# Substitutions in a minibinder for a Haloplanus protein

The target is the carboxypeptidase regulatory-like domain-containing protein from Haloplanus.

Target sequence: MRRRRLLALLGSLSLAGCTGGPGDPITSLAVNKDDTAHTVAARVVRDEQVVIEGTVTVDAEGVAELGTTPWRAGRYRVTARVDGEPALDETVRAEEWFNQLDVVVDADGSVELNRARAA

Starting binder: GMKVRLVKLEDGAKRIIVLLKKEELERAEEIAEEVEKLIKENFPEFYKYMILNGKGNPIKLDEKGYISVNPALNAEEIFEKLKEELQ

Here is the predicted structure of the unmutated complex.
Amino acid sequence: MRRRRLLALLGSLSLAGCTGGPGDPITSLAVNKDDTAHTVAARVVRDEQVVIEGTVTVDAEGVAELGTTPWRAGRYRVTARVDGEPALDETVRAEEWFNQLDVVVDADGSVELNRARAA
Amino acid sequence: GMKVRLVKLEDGAKRIIVLLKKEELERAEEIAEEVEKLIKENFPEFYKYMILNGKGNPIKLDEKGYISVNPALNAEEIFEKLKEELQ
């Protein structure tokens, strides 16, 4: 018993199913609807601060996490490269809470940003 | 056909994503209702908890052709059930 851990208390609070409100973090996923694997490198800048930066290889018809960040109102610029090529550069201004910011590779190879709220 | 994926996030939370094929997009609302029905019928206490505690509907149909499910604490059970029924 040499270490005191606050993680269990904080962890249980974050895992207790208290989702669906402004306290929830934004999650950014790479969603690959294409039939081949893709490497997605994405960067989310909020008001000049990098808040999410991640690179994942996503299997065909797969999903992987790019990152998370606490919710905050602001201007979000999302850039992404797919297999090394620039594929997405979009800016959205968010004044109301949201919790999903996904980079979607469609079956035709096009790349889109999805901003949404999910419980 | 459609694919069901379990995503484990760094903070320990989990998400279930149902990926729809092009041919399934015309039925996306029907499929989302089927997912909701499966969850209500097989996990009624979970569904009731999400709605009654102000968390909202755990199932959302996204315009980009996937369905997001917040499984809360029942992730493995919900994931396996959805895989059985949909995949």
């Amino acid at each position: 018993m040499r270490r005191r851990r606050l993680l269990a208390l904080l962890g249980s609070l974050s895992l207790a199913g208290c989702t669906g409100g402004p306290g929830d973090p934004i999650t950014s996923l790479a969603v690959n609807k294409d039939d081949t694997a893709h490497t997605v490198a994405a960067r989310v800048v909020r008001d000049e601060q990098v808040v999410i930066e991640g690179t994942v290889t996503v299997d065909a018809e797969g999903v992987a996490e790019l990152g998370t960040t606490p919710w905050r109102a602001g201007r979000y610029r999302v850039t992404a490269r797919v297999d090394g090529e620039p594929a997405l550069d979009e800016t959205v201004r968010a004044e109301e809470w949201f919790n999903q910011l996904d980079v979607v590779v469609d079956a035709d190879g096009s790349v889109e940003l999805n901003r949404a709220r999910a419980a | 056909g459609m694919k069901v994926r379990l995503v484990k996030l760094e903070d320990g939370a989990k998400r279930i994503i149902v990926l729809l094929k092009k041919e399934e997009l015309e039925r996306a609302e029907e499929i989302a209702e089927e997912v909701e029905k499966l969850i209500k019928e097989n996990f009624p206490e979970f569904y009731k908890y999400m709605i009654l505690n102000g968390k909202g509907n755990p199932i959302k149909l996204d315009e980009k052709g996937y369905i997001s499910v917040n499984p809360a604490l029942n992730a493995e059970e919900i994931f396996e059930k959805l895989k059985e029924e949909l995949q």

All structures and binding outcomes described here are predicted by computer, not measured in a laboratory.

## L9E

Replacing L9, in the binder's first strand, with glutamate makes the design far less likely to bind, by the model. The leucine rests against target residues T27 and E65, while the variant has no reliable placement on the target. A likely reason is that glutamate removes nonpolar packing and brings a negative charge up to E65. The starting design remains the template, the best design so far and the basis for the next variant.

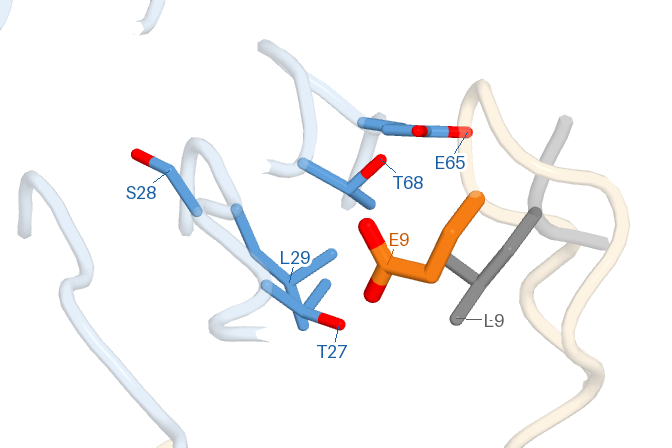
L9E overlaid on the template's pose, with the old side chain in gray, the new one in orange, and target residues T27, S28, L29, E65 and T68 in blue. Each close-up shows one of several predicted models, with close polar atoms joined by dashes; a bond that most other predictions lack is treated as absent in the text.

## L73W

With tryptophan in place of the binder's loop residue L73, the variant comes out about level in the prediction. Neither side chain keeps a steady contact with the target, so the larger ring seems to have nothing to add. The substitution is not kept.

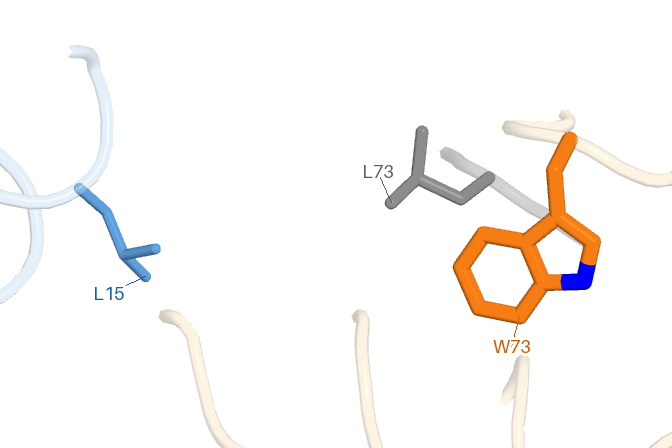
L73W, shown with target residue L15.

## I51E

I51E puts a charge in the binder's second helix and comes out far ahead in the prediction. Neither isoleucine nor glutamate makes lasting contact with the target, and the interface changes lie elsewhere. Binder R15 gains a hydrogen bond to target T27, and binder N57 pairs backbone to backbone with target A119. Binder N70 moves its hydrogen bond from the backbone of target A119 to that of A118, while binder K60 leaves target R117.

The effect appears indirect, and the contacts do not show how it arises. The I51E variant becomes the template.

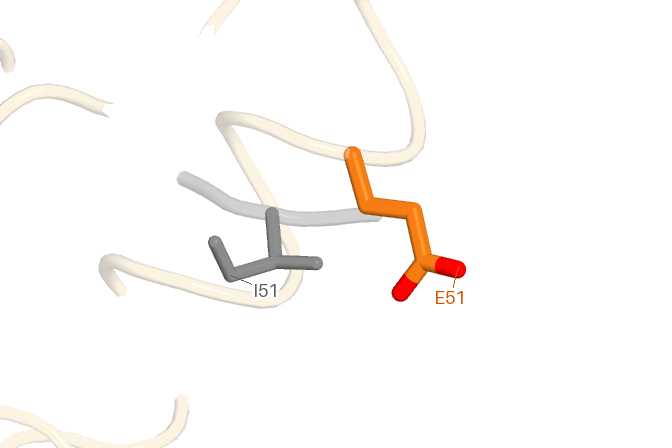
I51E, with no target residue close enough to draw.

## Y47D

Y47D, also in the binder's second helix, comes out behind the new template in the prediction. Position 47 has no consistent target partner in either form, but binder I17 loses its packing against target L29. Perhaps the tyrosine helps support the binder's fold. The benefit of an acidic residue at 51 evidently does not extend to the whole helix, and Y47 stays.

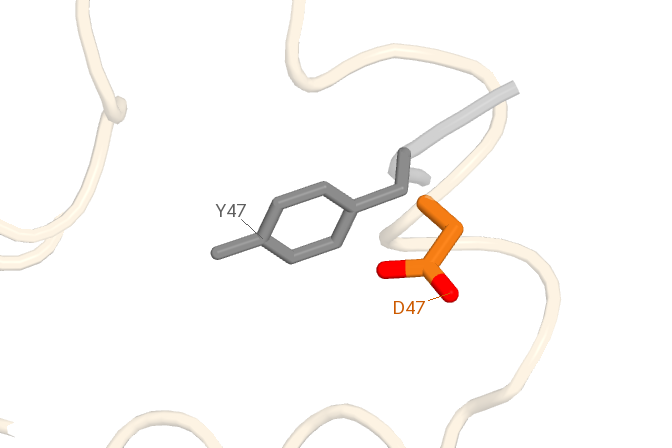
Y47D, with no target residue in range.

## L9G

Glycine at binder position 9 leaves the design far less likely to bind, by the model. The side chain that lay against target T27 and E65 is gone, and no dependable bound arrangement emerges. Glycine is uncharged, so repulsion cannot explain both this result and L9E. Their common feature is the loss of leucine, which suggests that its packing, and perhaps its support of the strand, is what matters.

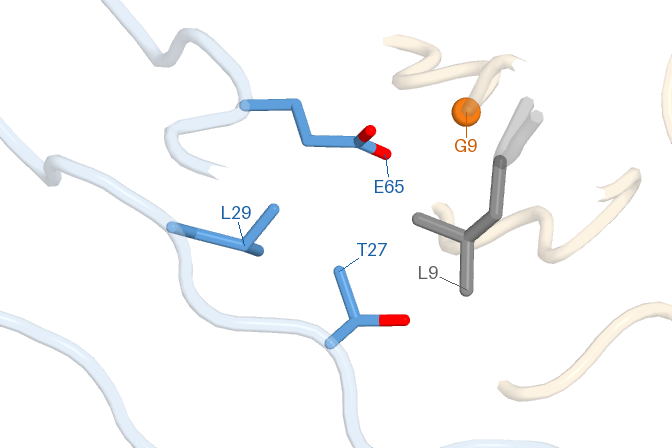
L9G beside target residues T27, L29 and E65.

## E10K

Reversing the charge at binder loop position 10 makes the variant more likely to bind, by the model. The original glutamate forms a hydrogen bond to target E65 through its backbone, but also holds a negative charge near that acidic residue. Lysine keeps the bond and lays its side chain against E65.

Relief of charge repulsion is the natural explanation, and it seems to outweigh the lost packing between binder K64 and target V104. E10K joins I51E in the template.

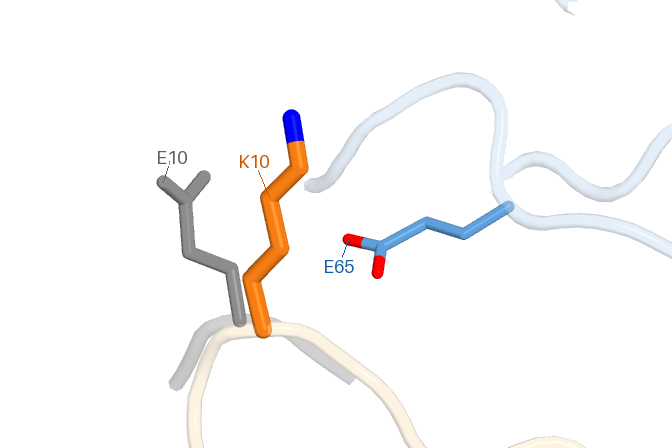
E10K next to target residue E65.

## P58S

Serine in place of the binder's loop residue P58 comes out far behind in the prediction. The proline only grazes target A118 and A119, and serine holds no regular contact at all. The binder shifts on the target, with its Y66 gaining packing against target D102. Because proline restricts the backbone, its value may lie in shaping the loop that presents binder N57 to target A119. The template keeps P58.

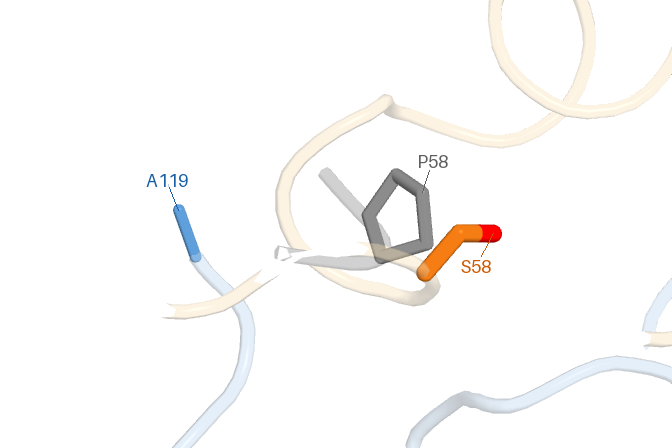
P58S near target residue A119.

## L19A

Trimming L19 to alanine in the binder's second strand makes the design far less likely to bind, by the model. In the template this leucine lies against target E61, and without it the complex cannot be modelled with confidence. Alanine is probably too short to fill the same space. Even a charged residue such as E61 has carbon atoms for a nonpolar side chain to lean on.

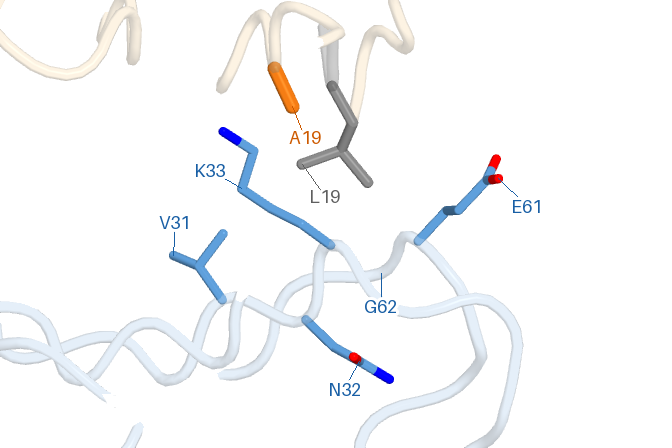
L19A with target residues V31, N32, K33, E61 and G62.

## L20W

L20W enlarges a binder loop residue and leaves the design about as likely to bind as the template, by the model. Both side chains merely brush target K33, yet the binder settles differently. Its K21 loses a salt bridge to target E61, its N57 loses the backbone bond to target A119, and its K60 comes off target A118.

In exchange, the backbone of binder N53 forms a hydrogen bond to target R117, and binder N70 forms one to target Q100, though binder K55 now sits near the like charge of R117. Gains and losses appear to cancel, and the template is unchanged.

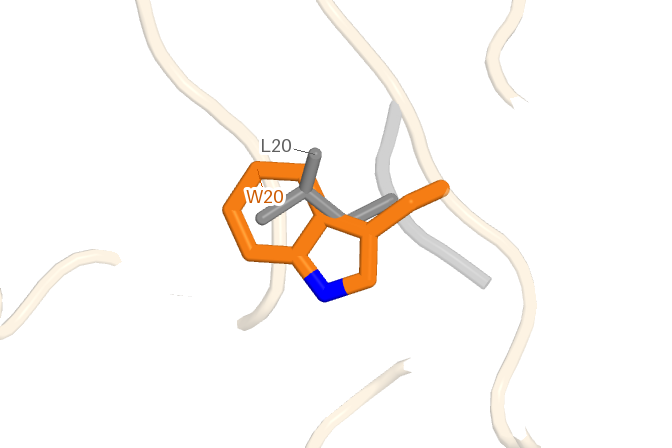
L20W, with no target residue near enough to show.

## K64Q

Changing the binder's loop residue K64 to glutamine puts the variant behind in the prediction. The backbone hydrogen bond to target K33 and the packing against target E112 both survive. Glutamine even adds a hydrogen bond to E112, and binder K60 picks up contact with target A116. What disappears is the positive charge, which plausibly suits acidic E112 better than a neutral amide does. K64 is retained.

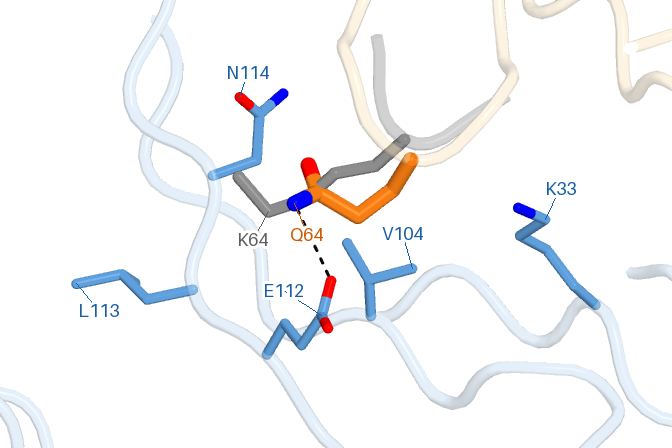
K64Q among target residues K33, V104, E112, L113 and N114.

## Y66F

Y66F removes just a hydroxyl group from the binder's fourth strand, and the variant comes out far behind in the prediction. Tyrosine sits against target V31 and V104 while forming hydrogen bonds to target D102 and N114. Phenylalanine touches V31 and N114 but cannot make those bonds. The binder shifts, and its K60 gains contact with target A116.

This patch mixes nonpolar and polar groups, so it appears to need both the ring and its polar tip.

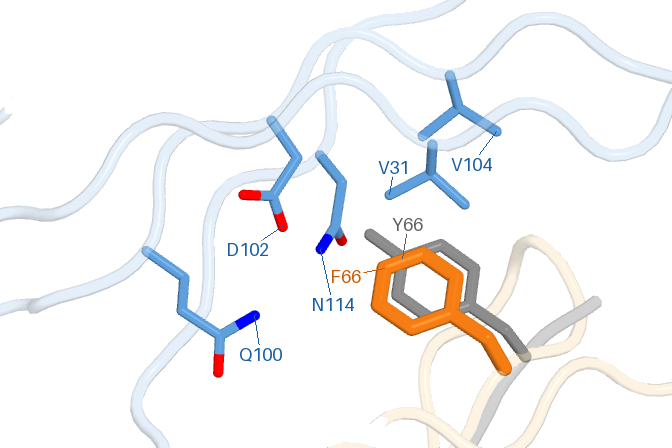
Y66F with target residues V31, Q100, D102, V104 and N114.

## R15P

With proline replacing R15 in its second strand, the binder is far less likely to bind, by the model. The arginine forms a hydrogen bond to target T27, whereas the variant finds no convincing position on the target. Proline also lacks the backbone NH used in strand pairing, so damage to the binder's sheet may add to the lost contact. This variant cannot separate those effects.

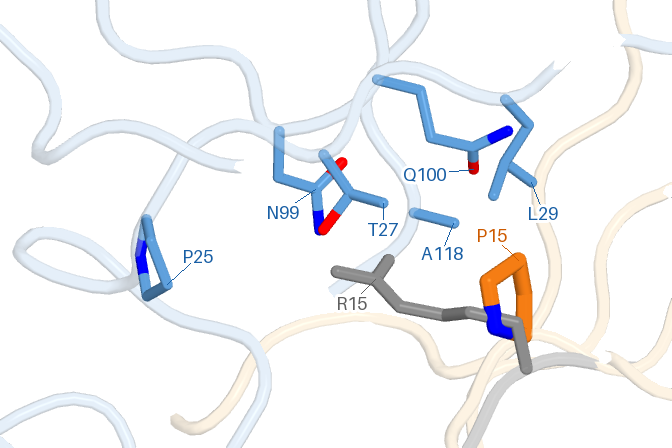
R15P overlaid on the template's pose, with target residues P25, T27, L29, N99, Q100 and A118.

## L20N

Asparagine at binder position 20 comes out far behind in the prediction. Like leucine, it hardly reaches target K33. Binder K21 loses its salt bridge to target E61, and binder N57 its backbone bond to target A119. L20W loses these too and stays level, so they are an incomplete explanation. Tryptophan may preserve nonpolar bulk that the loop needs, and its variant gains compensating contacts that this one lacks. L20 stays.

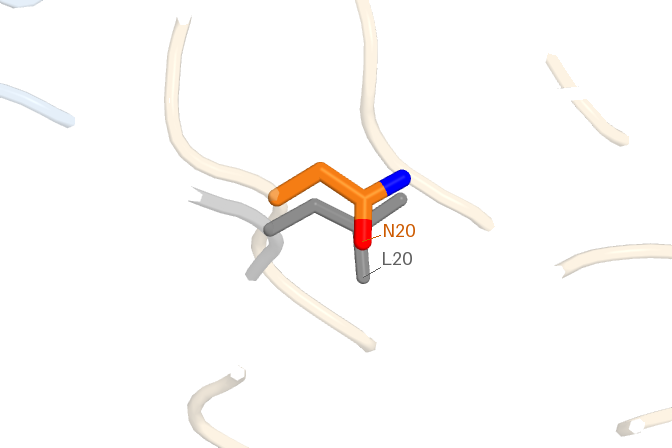
L20N, with no target residue within drawing distance.

## G65D

G65D adds a side chain to the binder's fourth strand and comes out roughly even in the prediction. Glycine has only a glancing contact with target K33, while aspartate packs against it and forms both a salt bridge and a backbone hydrogen bond with it. However, the new charge also lies close to target D106, the binder moves, and its K60 loses contact with target A118. These costs probably offset the attraction, and G65D is not carried forward.

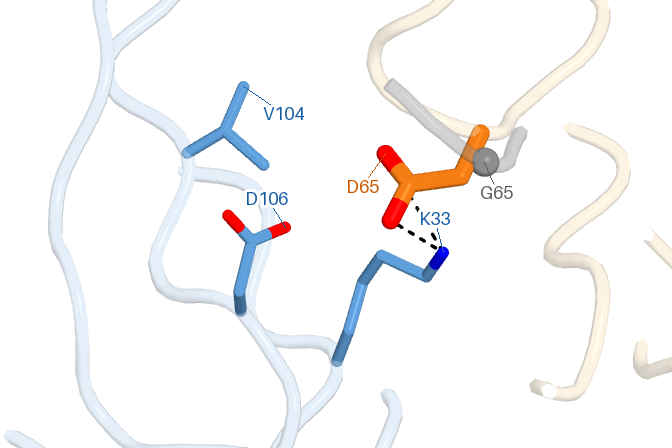
G65D with target residues K33, V104 and D106.

## K60L

Leucine in place of K60, in the binder's third strand, makes the design less likely to bind, by the model. Lysine lies against target A118, whereas leucine meets target A116 instead, and binder D62 stops packing against target N114. The long, flexible lysine may follow this end of the target chain better than a shorter, branched residue can. The template keeps it.

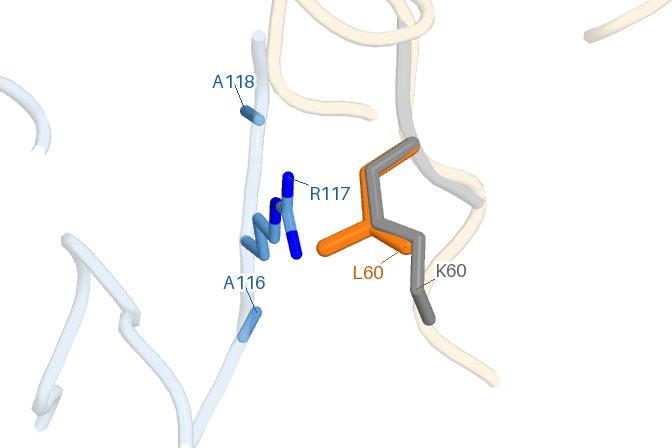
K60L alongside target residues A116, R117 and A118.

## N70Q

Lengthening the binder's loop residue N70 to glutamine leaves the variant behind in the prediction. Asparagine nestles against target A118 and A119 and forms a hydrogen bond to the A118 backbone. Glutamine still touches A118 but bonds to target N99 instead, and binder R15 loses its bond to target T27. The amide group is the same, so reach is the likely issue, and N70 remains.

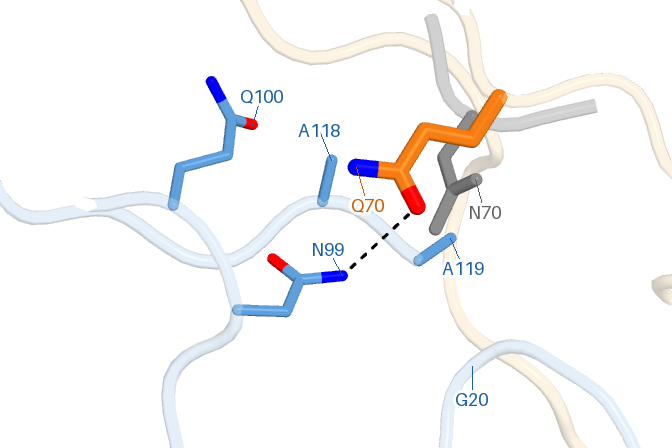
N70Q with target residues G20, N99, Q100, A118 and A119.

## K3F

K3F places an aromatic ring in the binder's first strand, and the result is far less likely to bind, by the model. Both residues contact target E61, but the binder changes position. Its L19 moves from target E61 to V31, its I17 leaves target L29, and its N57 loses the backbone bond to target A119.

New packing by binder Y66 against target N114, and by binder S68 against target A118, apparently does not compensate. A flexible, positive side chain probably suits the area around E61 better.

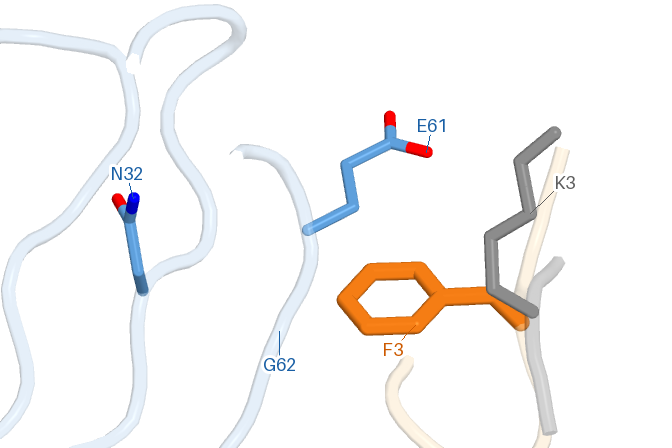
K3F near target residues N32, E61 and G62.

## D62S

Swapping D62 for serine in the binder's third strand puts the variant far ahead in the prediction. Aspartate both packs against target N114 and forms a hydrogen bond to it, and serine keeps only the bond. Elsewhere, the backbone of binder G65 gains a hydrogen bond to target K33, and binder N70 gains one to the backbone of target A119.

A smaller, neutral side chain may let this region seat more closely, while removing a negative charge from a face that meets target D102 and E112. D62S is kept.

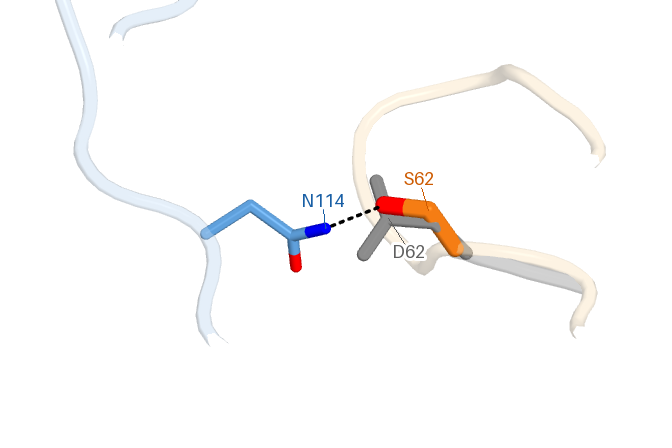
D62S beside target residue N114.

## E10K/I51E/D62S

The best design overall carries E10K/I51E/D62S. It comes out far ahead of the starting binder in the prediction, and its interface is modelled with confidence.

Final binder: GMKVRLVKLKDGAKRIIVLLKKEELERAEEIAEEVEKLIKENFPEFYKYMELNGKGNPIKLSEKGYISVNPALNAEEIFEKLKEELQ

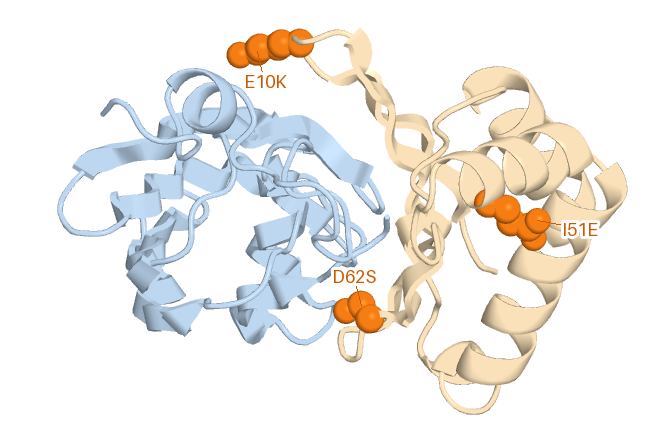
The whole final complex, with the target in pale blue, the binder in pale orange and the side chains of E10K/I51E/D62S as orange spheres.

## What this target wants from a binder

The predictions favor nonpolar side chains on the binder's first two strands. V7, L9, I17 and L19 cover target T27, L29, E61, V63 and E65, and the tested replacements of L9 and L19 are very costly. Binder Y66 anchors another patch, with its ring against target V31 and V104 and its hydroxyl bonded to target D102 and N114.

Around this packing, the model prefers positive residues facing the target's glutamates: binder K3 and K21 at E61, K10 at E65, and K64 at E112. Polar contacts do best with short side chains at binder S62, facing target N114, and binder N70, facing target A118 and A119, while binder position 60 favors lysine over leucine. Residues with little or no direct contact matter too, with the predictions favoring glutamate at binder position 51, proline at 58 and a large nonpolar residue at 20.

The changes to avoid, by the model, are acidic side chains beside target E65, proline in place of binder R15, phenylalanine at binder position 3, and loss of the Y66 hydroxyl. As K64Q and G65D show, an added contact need not improve predicted binding, so each is best judged together with the neighboring charges and the fit of the whole interface.